Client: A tryptophan stands out on an arginine-rich helix of my target, a DUF4177 domain-containing protein from Thermomonosporaceae.

The target sequence is: MGQASLTGVRAKLRVRYLDWRTAYERDTVVRHLEALALELERRGWRCVRTYQEVVPVRTPLLRVYGGRMAVTLCVLAVPERRWGIHEAARGRDGFVCHCGGDAALVVDRFLRRG

My starting minibinder is: QKEKREFIKKYAKMFKDFLDEEDKEELLEPYKKTNDKTIKKALSKLFKKLKDEDQIFDAMLIYIALFIRENQ

How should I read the results?

Consultant: As predictions. Every structure and binding outcome here is computed, and none is measured.

Client: The first mutant is Phe57Tyr, in the binder's fourth helix. What does Phe57 touch?

Consultant: The starting design has no reliable placement on the target, so no contacts can be assigned. The mutant is disfavored by the calculation, and the start remains the working design. Tyrosine adds a hydroxyl, but the mutant is also unplaced, so contacts can't explain the decline.

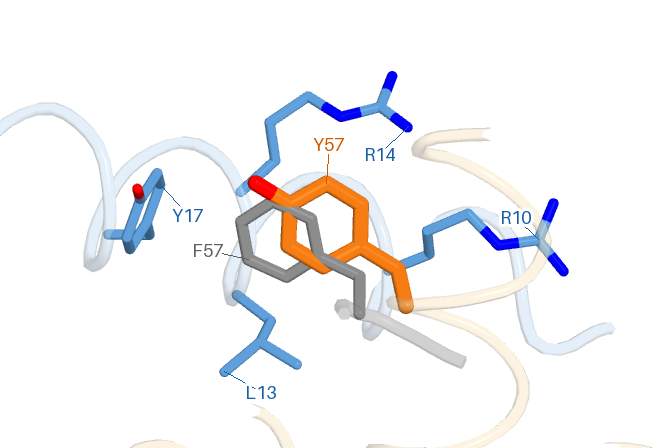
Phe57Tyr is shown with target Arg10, Leu13, Arg14 and Tyr17, with the old side chain gray, the new one orange and target residues blue. Each close-up shows one of several predicted models, with close polar atoms joined by dashes; the text follows the consensus of the predictions, so the two can differ.

Client: What about Glu22Asp in helix 2 together with Leu61Val in helix 4?

Consultant: Both shorten side chains that have no assignable partners. Predicted binding is about the same, the placement stays uncertain, and neither mutation is kept.

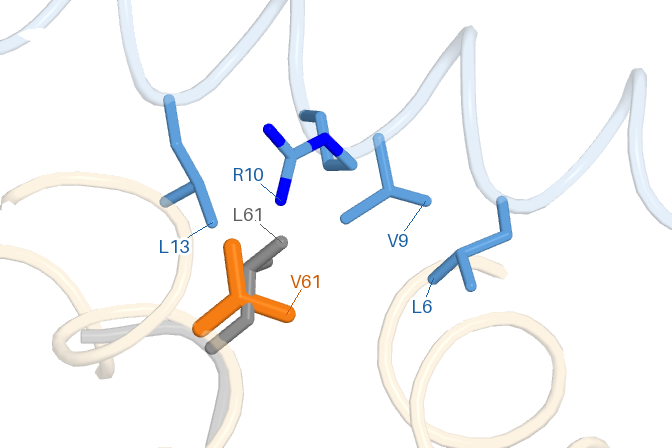
Leu61Val is shown with target Leu6, Val9, Arg10 and Leu13.

Client: And Phe18Asp, in helix 1?

Consultant: That trades an aromatic ring, again without defined contacts, for a small acid. The calculation is essentially indifferent, so Phe18 stays. Comparing two unplaced binders says little about what a position needs.

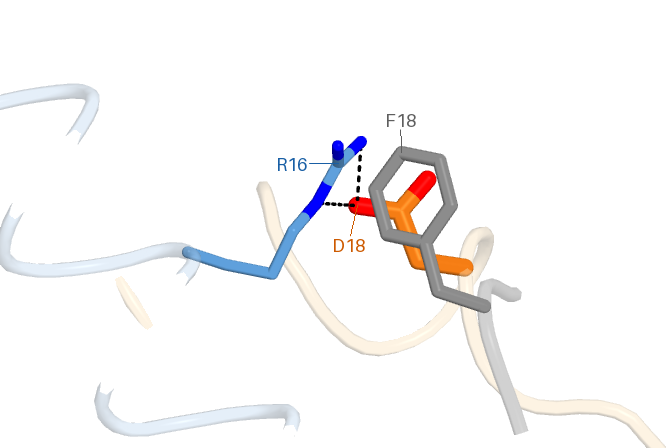
Phe18Asp appears beside target Arg16.

Client: Met14Ser is in the same helix. How does it fare?

Consultant: Met14 has no known partner either. This mutant is predicted to bind far more tightly and becomes the working design. The binder now has a defined position, with Ser14 hydrogen-bonding to target Trp20 and resting against both Trp20 and Tyr24. Probably the small side chain lets helix 1 approach those rings, while its hydroxyl helps fix the alignment.

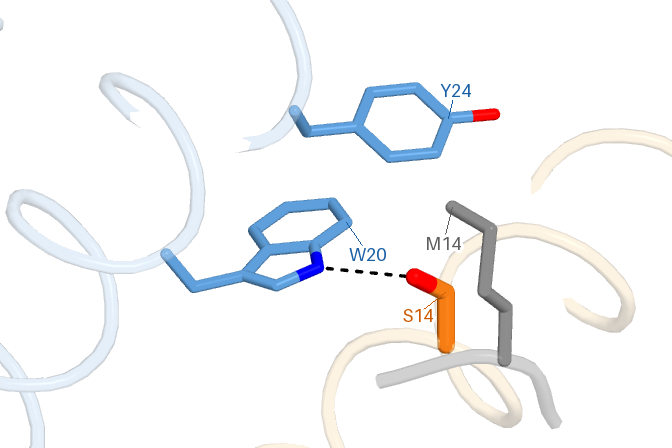
Met14Ser is shown with target Trp20 and Tyr24, the old binder overlaid on the new pose.

Client: Suppose we add Phe15Met and Leu27Tyr.

Consultant: Phe15, in helix 1, lies against target Arg16, Tyr17 and Trp20, while Leu27, in helix 2, grazes target Leu13. The pair is expected to hurt badly and is dropped. The binder no longer settles into a clear position. Losing one ring or crowding in another could be responsible.

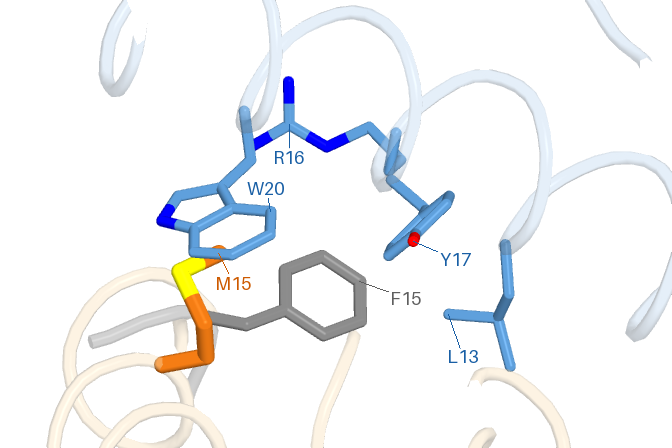
Phe15Met is overlaid on the earlier pose, with target Leu13, Arg16, Tyr17 and Trp20.

Client: What does Leu19Tyr do?

Consultant: Leu19 sits in the loop after helix 1, just brushing target Leu13 and Arg16. The calculation strongly disfavors tyrosine, so leucine stays. No dependable complex emerges, perhaps because the larger ring doesn't fit this turn. Light contact need not mean spare room.

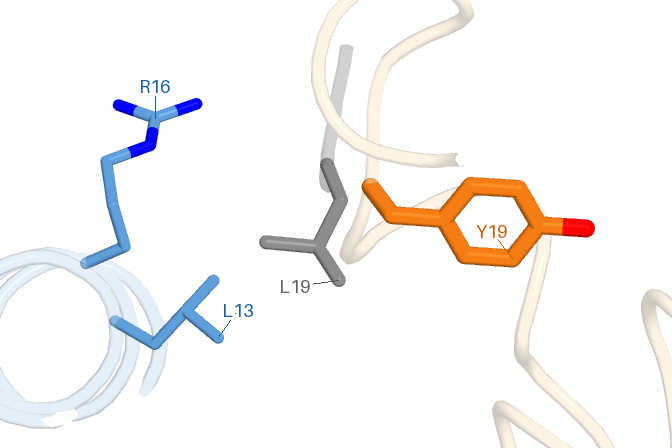
Leu19Tyr is overlaid on the earlier pose, near target Leu13 and Arg16.

Client: And Phe15Leu on its own?

Consultant: This replaces the ring lying against target Arg16, Tyr17 and Trp20 with a branched hydrophobic group. The mutant is predicted to bind far more weakly and is set aside. Its placement becomes uncertain, as with the mutant carrying methionine here. Hydrophobicity alone seems insufficient, and the patch probably needs a broad, flat face.

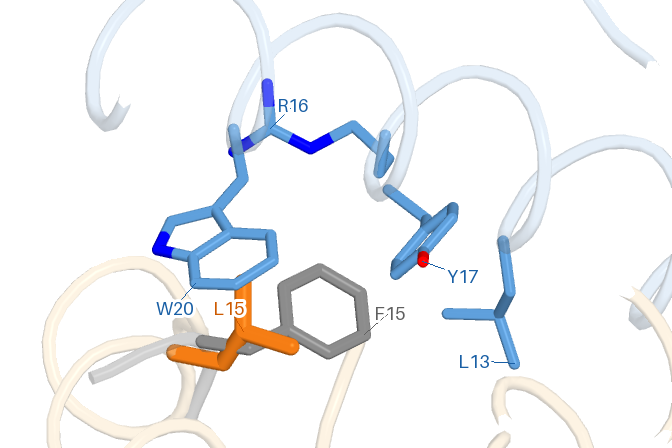
Phe15Leu is overlaid on the earlier pose, among target Leu13, Arg16, Tyr17 and Trp20.

Client: How about the same exchange a turn along, Phe18Leu?

Consultant: In the working design, Phe18 covers target Arg16, Asp19 and Trp20, with a backbone hydrogen bond to Arg16. Leucine is expected to hurt greatly and isn't kept. The defined arrangement disappears. Since leucine has the same backbone, the missing ring is the likelier cause.

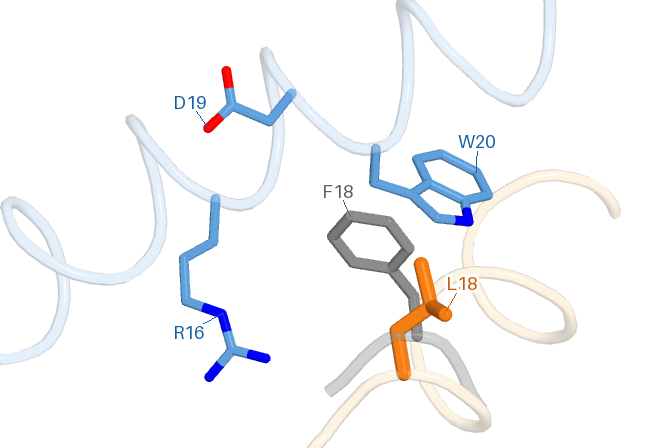
Phe18Leu is shown with target Arg16, Asp19 and Trp20.

Client: What if Phe18Gln comes with Glu53Ile?

Consultant: Phe18 has those same partners. Glu53, in helix 4, forms a salt bridge with target Arg21, leans on Tyr17 and Arg81, and hydrogen-bonds to the backbone of Glu80 and Arg81. This mutant is heavily disfavored, and the working design stands. No clear placement survives. Removing the Phe18 ring might suffice, so the cost of Glu53Ile is unknown.

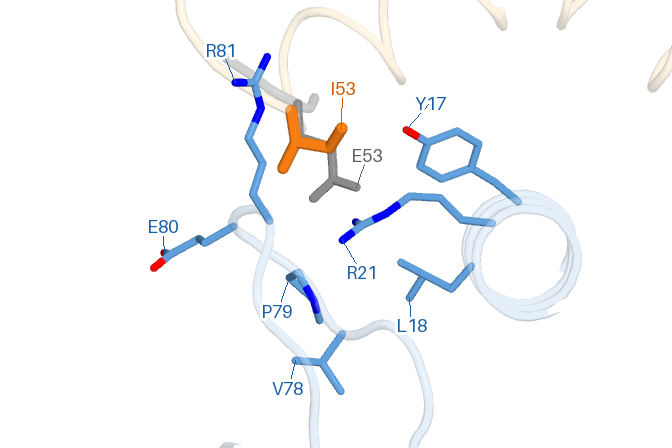
Glu53Ile is shown with target residues including Tyr17, Arg21, Glu80 and Arg81.

Client: What happens next door, with Asp54Tyr?

Consultant: Asp54 makes a salt bridge with target Arg14. The mutant is predicted to bind more weakly, so aspartate remains. Tyr54 lies along Arg14 and hydrogen-bonds to target Glu80, but the charge pairing goes, and binder Phe57 loses contact with target Arg10. The new interactions apparently don't repay those losses.

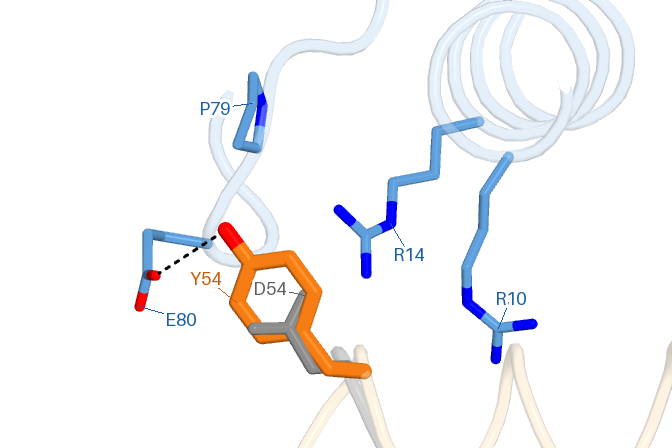
Asp54Tyr is shown with target Arg10, Arg14, Pro79 and Glu80.

Client: Then consider Glu29Leu with Met60Val.

Consultant: Glu29, in helix 2, has no consistent target contact, and Met60, in helix 4, sits against target Tyr17 and Trp20. The calculation favors the pair, and both enter the working design. Leu29 lightly meets target Leu6 and Val9, Val60 only skims Tyr17, and binder Tyr11 gains a hydrogen bond to target Glu25. Leucine may suit that hydrophobic patch, or valine may let helix 1 settle closer, but their effects can't be separated.

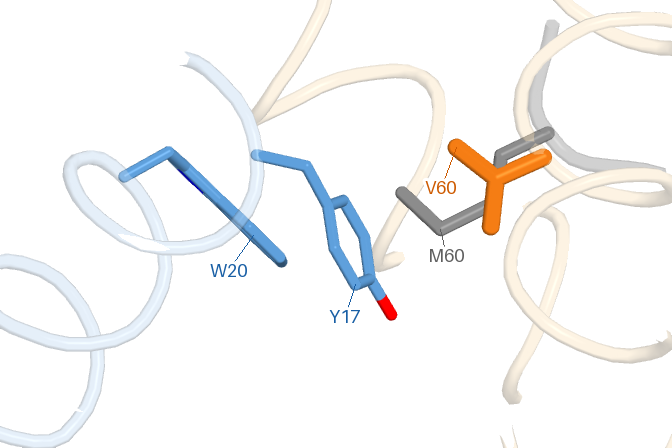
Met60Val is shown with target Tyr17 and Trp20.

Client: How does Glu26Asn compare with that design?

Consultant: Glu26, in helix 2, touches target Val9 and Lys12 and forms a salt bridge with the lysine. Binding is predicted to be far weaker, so glutamate stays. In the altered pose, Asn26 merely grazes target Ser5. A shorter, neutral side chain presumably lacks the reach and charge to hold Lys12.

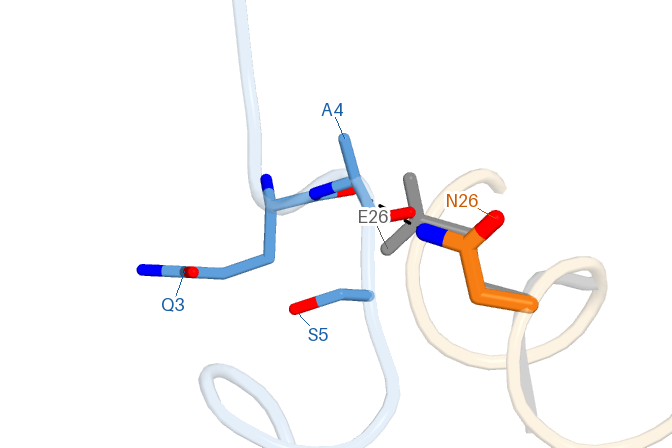
Glu26Asn is shown with target Gln3, Ala4 and Ser5, the old binder overlaid on the new pose.

Client: And Ser14Gly combined with Leu27Lys?

Consultant: Ser14 hydrogen-bonds to target Trp20 and nestles by Tyr24, while Leu27 brushes target Leu13. Together the mutations are expected to hurt severely, and both are discarded. The binder loses its defined position. Glycine removes the hydroxyl and can loosen a helix, while lysine puts charge beside a hydrophobic residue. Either could be to blame.

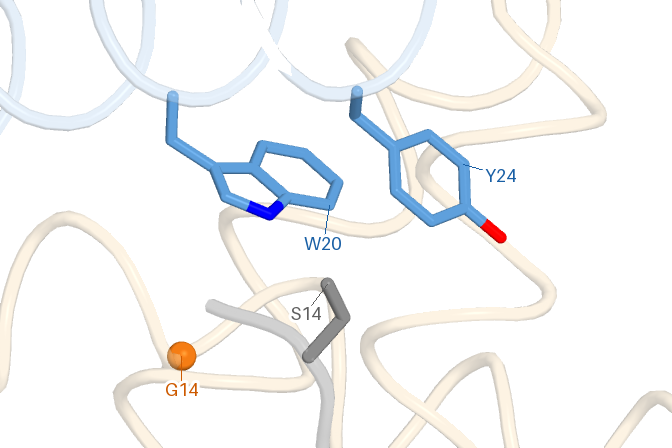
Ser14Gly is overlaid on the earlier pose, beside target Trp20 and Tyr24.

Client: What about Pro30Leu with Asp58Asn?

Consultant: Pro30, in helix 2, rests on target Leu6, and Asp58, in helix 4, has a salt bridge with target Arg10. This mutant is predicted to bind more tightly and becomes the working design. Leu30 reaches both Leu6 and Val9, and Asn58 holds Arg10 through a hydrogen bond. Broader hydrophobic coverage or a more regular helix could explain the gain, though neither mutation is seen alone.

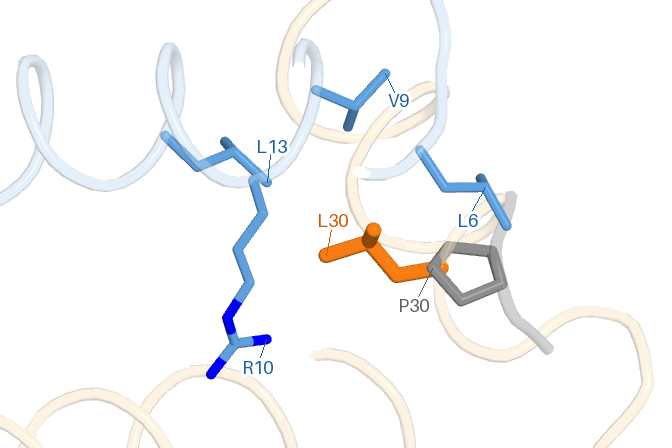
Pro30Leu is shown with target Leu6, Val9, Arg10 and Leu13.

Client: From there, what do Leu30Met and Lys51Gly do?

Consultant: Leu30 covers target Leu6 and Val9, and Lys51, in the loop before helix 4, makes a backbone hydrogen bond to target Arg81. The combination is strongly disfavored and isn't carried forward. It yields no trustworthy complex. Methionine may fit less snugly, or glycine may make the loop too flexible.

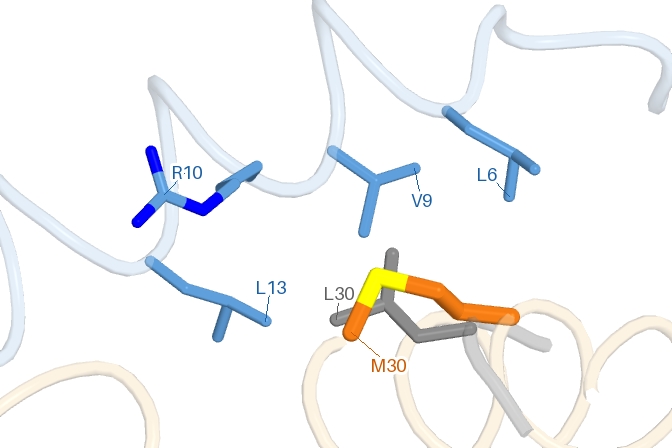
Leu30Met is shown with target Leu6, Val9, Arg10 and Leu13.

Client: And Glu53Tyr with Ile56Leu, both in helix 4?

Consultant: Glu53 pairs with target Arg21 and lies against Tyr17 and Arg81, while Ile56 has only glancing contact with Tyr17. The mutant is predicted to bind much more weakly, so neither change stays. Its position is unresolved. Losing the salt bridge is a plausible cause, but both mutants that replace Glu53 carry a second mutation.

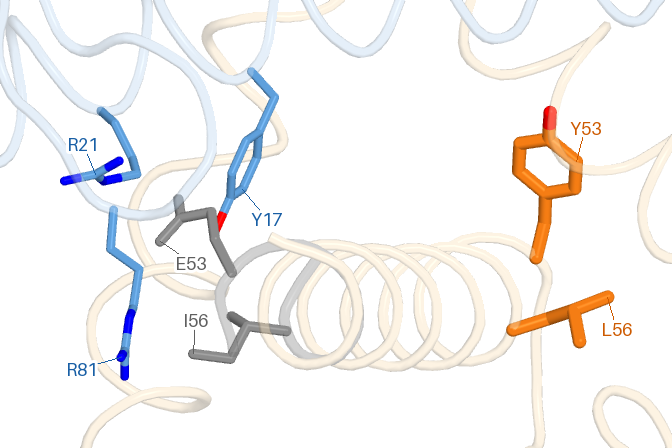
Glu53Tyr and Ile56Leu are overlaid on the earlier pose, with target Tyr17, Arg21 and Arg81.

Client: Which design comes out best overall?

Consultant: The one carrying Met14Ser, Glu29Leu, Pro30Leu, Asp58Asn and Met60Val. It is predicted to bind far more tightly than the start, with a confidently modelled interface.

Its sequence is: QKEKREFIKKYAKSFKDFLDEEDKEELLLLYKKTNDKTIKKALSKLFKKLKDEDQIFNAVLIYIALFIRENQ

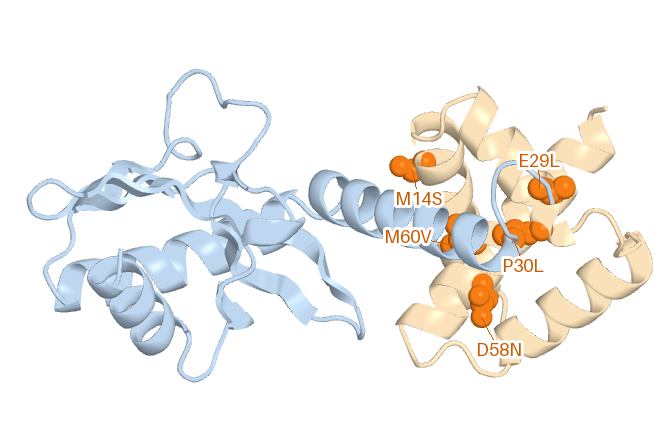
The final complex shows the target in pale blue and the binder in pale orange, with side chains that differ from the start as orange spheres.

Client: So what does this target want from a binder?

Consultant: The predictions favor a close fit around target Trp20, with a small, hydrogen-bonding serine at binder position 14 and phenylalanines at 15 and 18. Binder Tyr11 extends that patch to target Tyr24 and Glu25. Further along, binder leucines at 27, 29 and 30 cover target Leu13, Val9 and Leu6, while binder Phe57 spans target Arg10, Leu13, Arg14 and Tyr17.

Around this core, they favor acids facing the target's positive charges: binder Glu26 with Lys12, Asp54 with Arg14 and, less certainly, Glu53 with Arg21. Binder Glu22 and Asp23 also pair with Lys12, while neutral Asn58 appears adequate for Arg10.

They argue against methionine at binder position 14, leucine at 15 or 18, tyrosine at 19, and giving up the acids at 26 or 54, even when the replacement offers new contacts.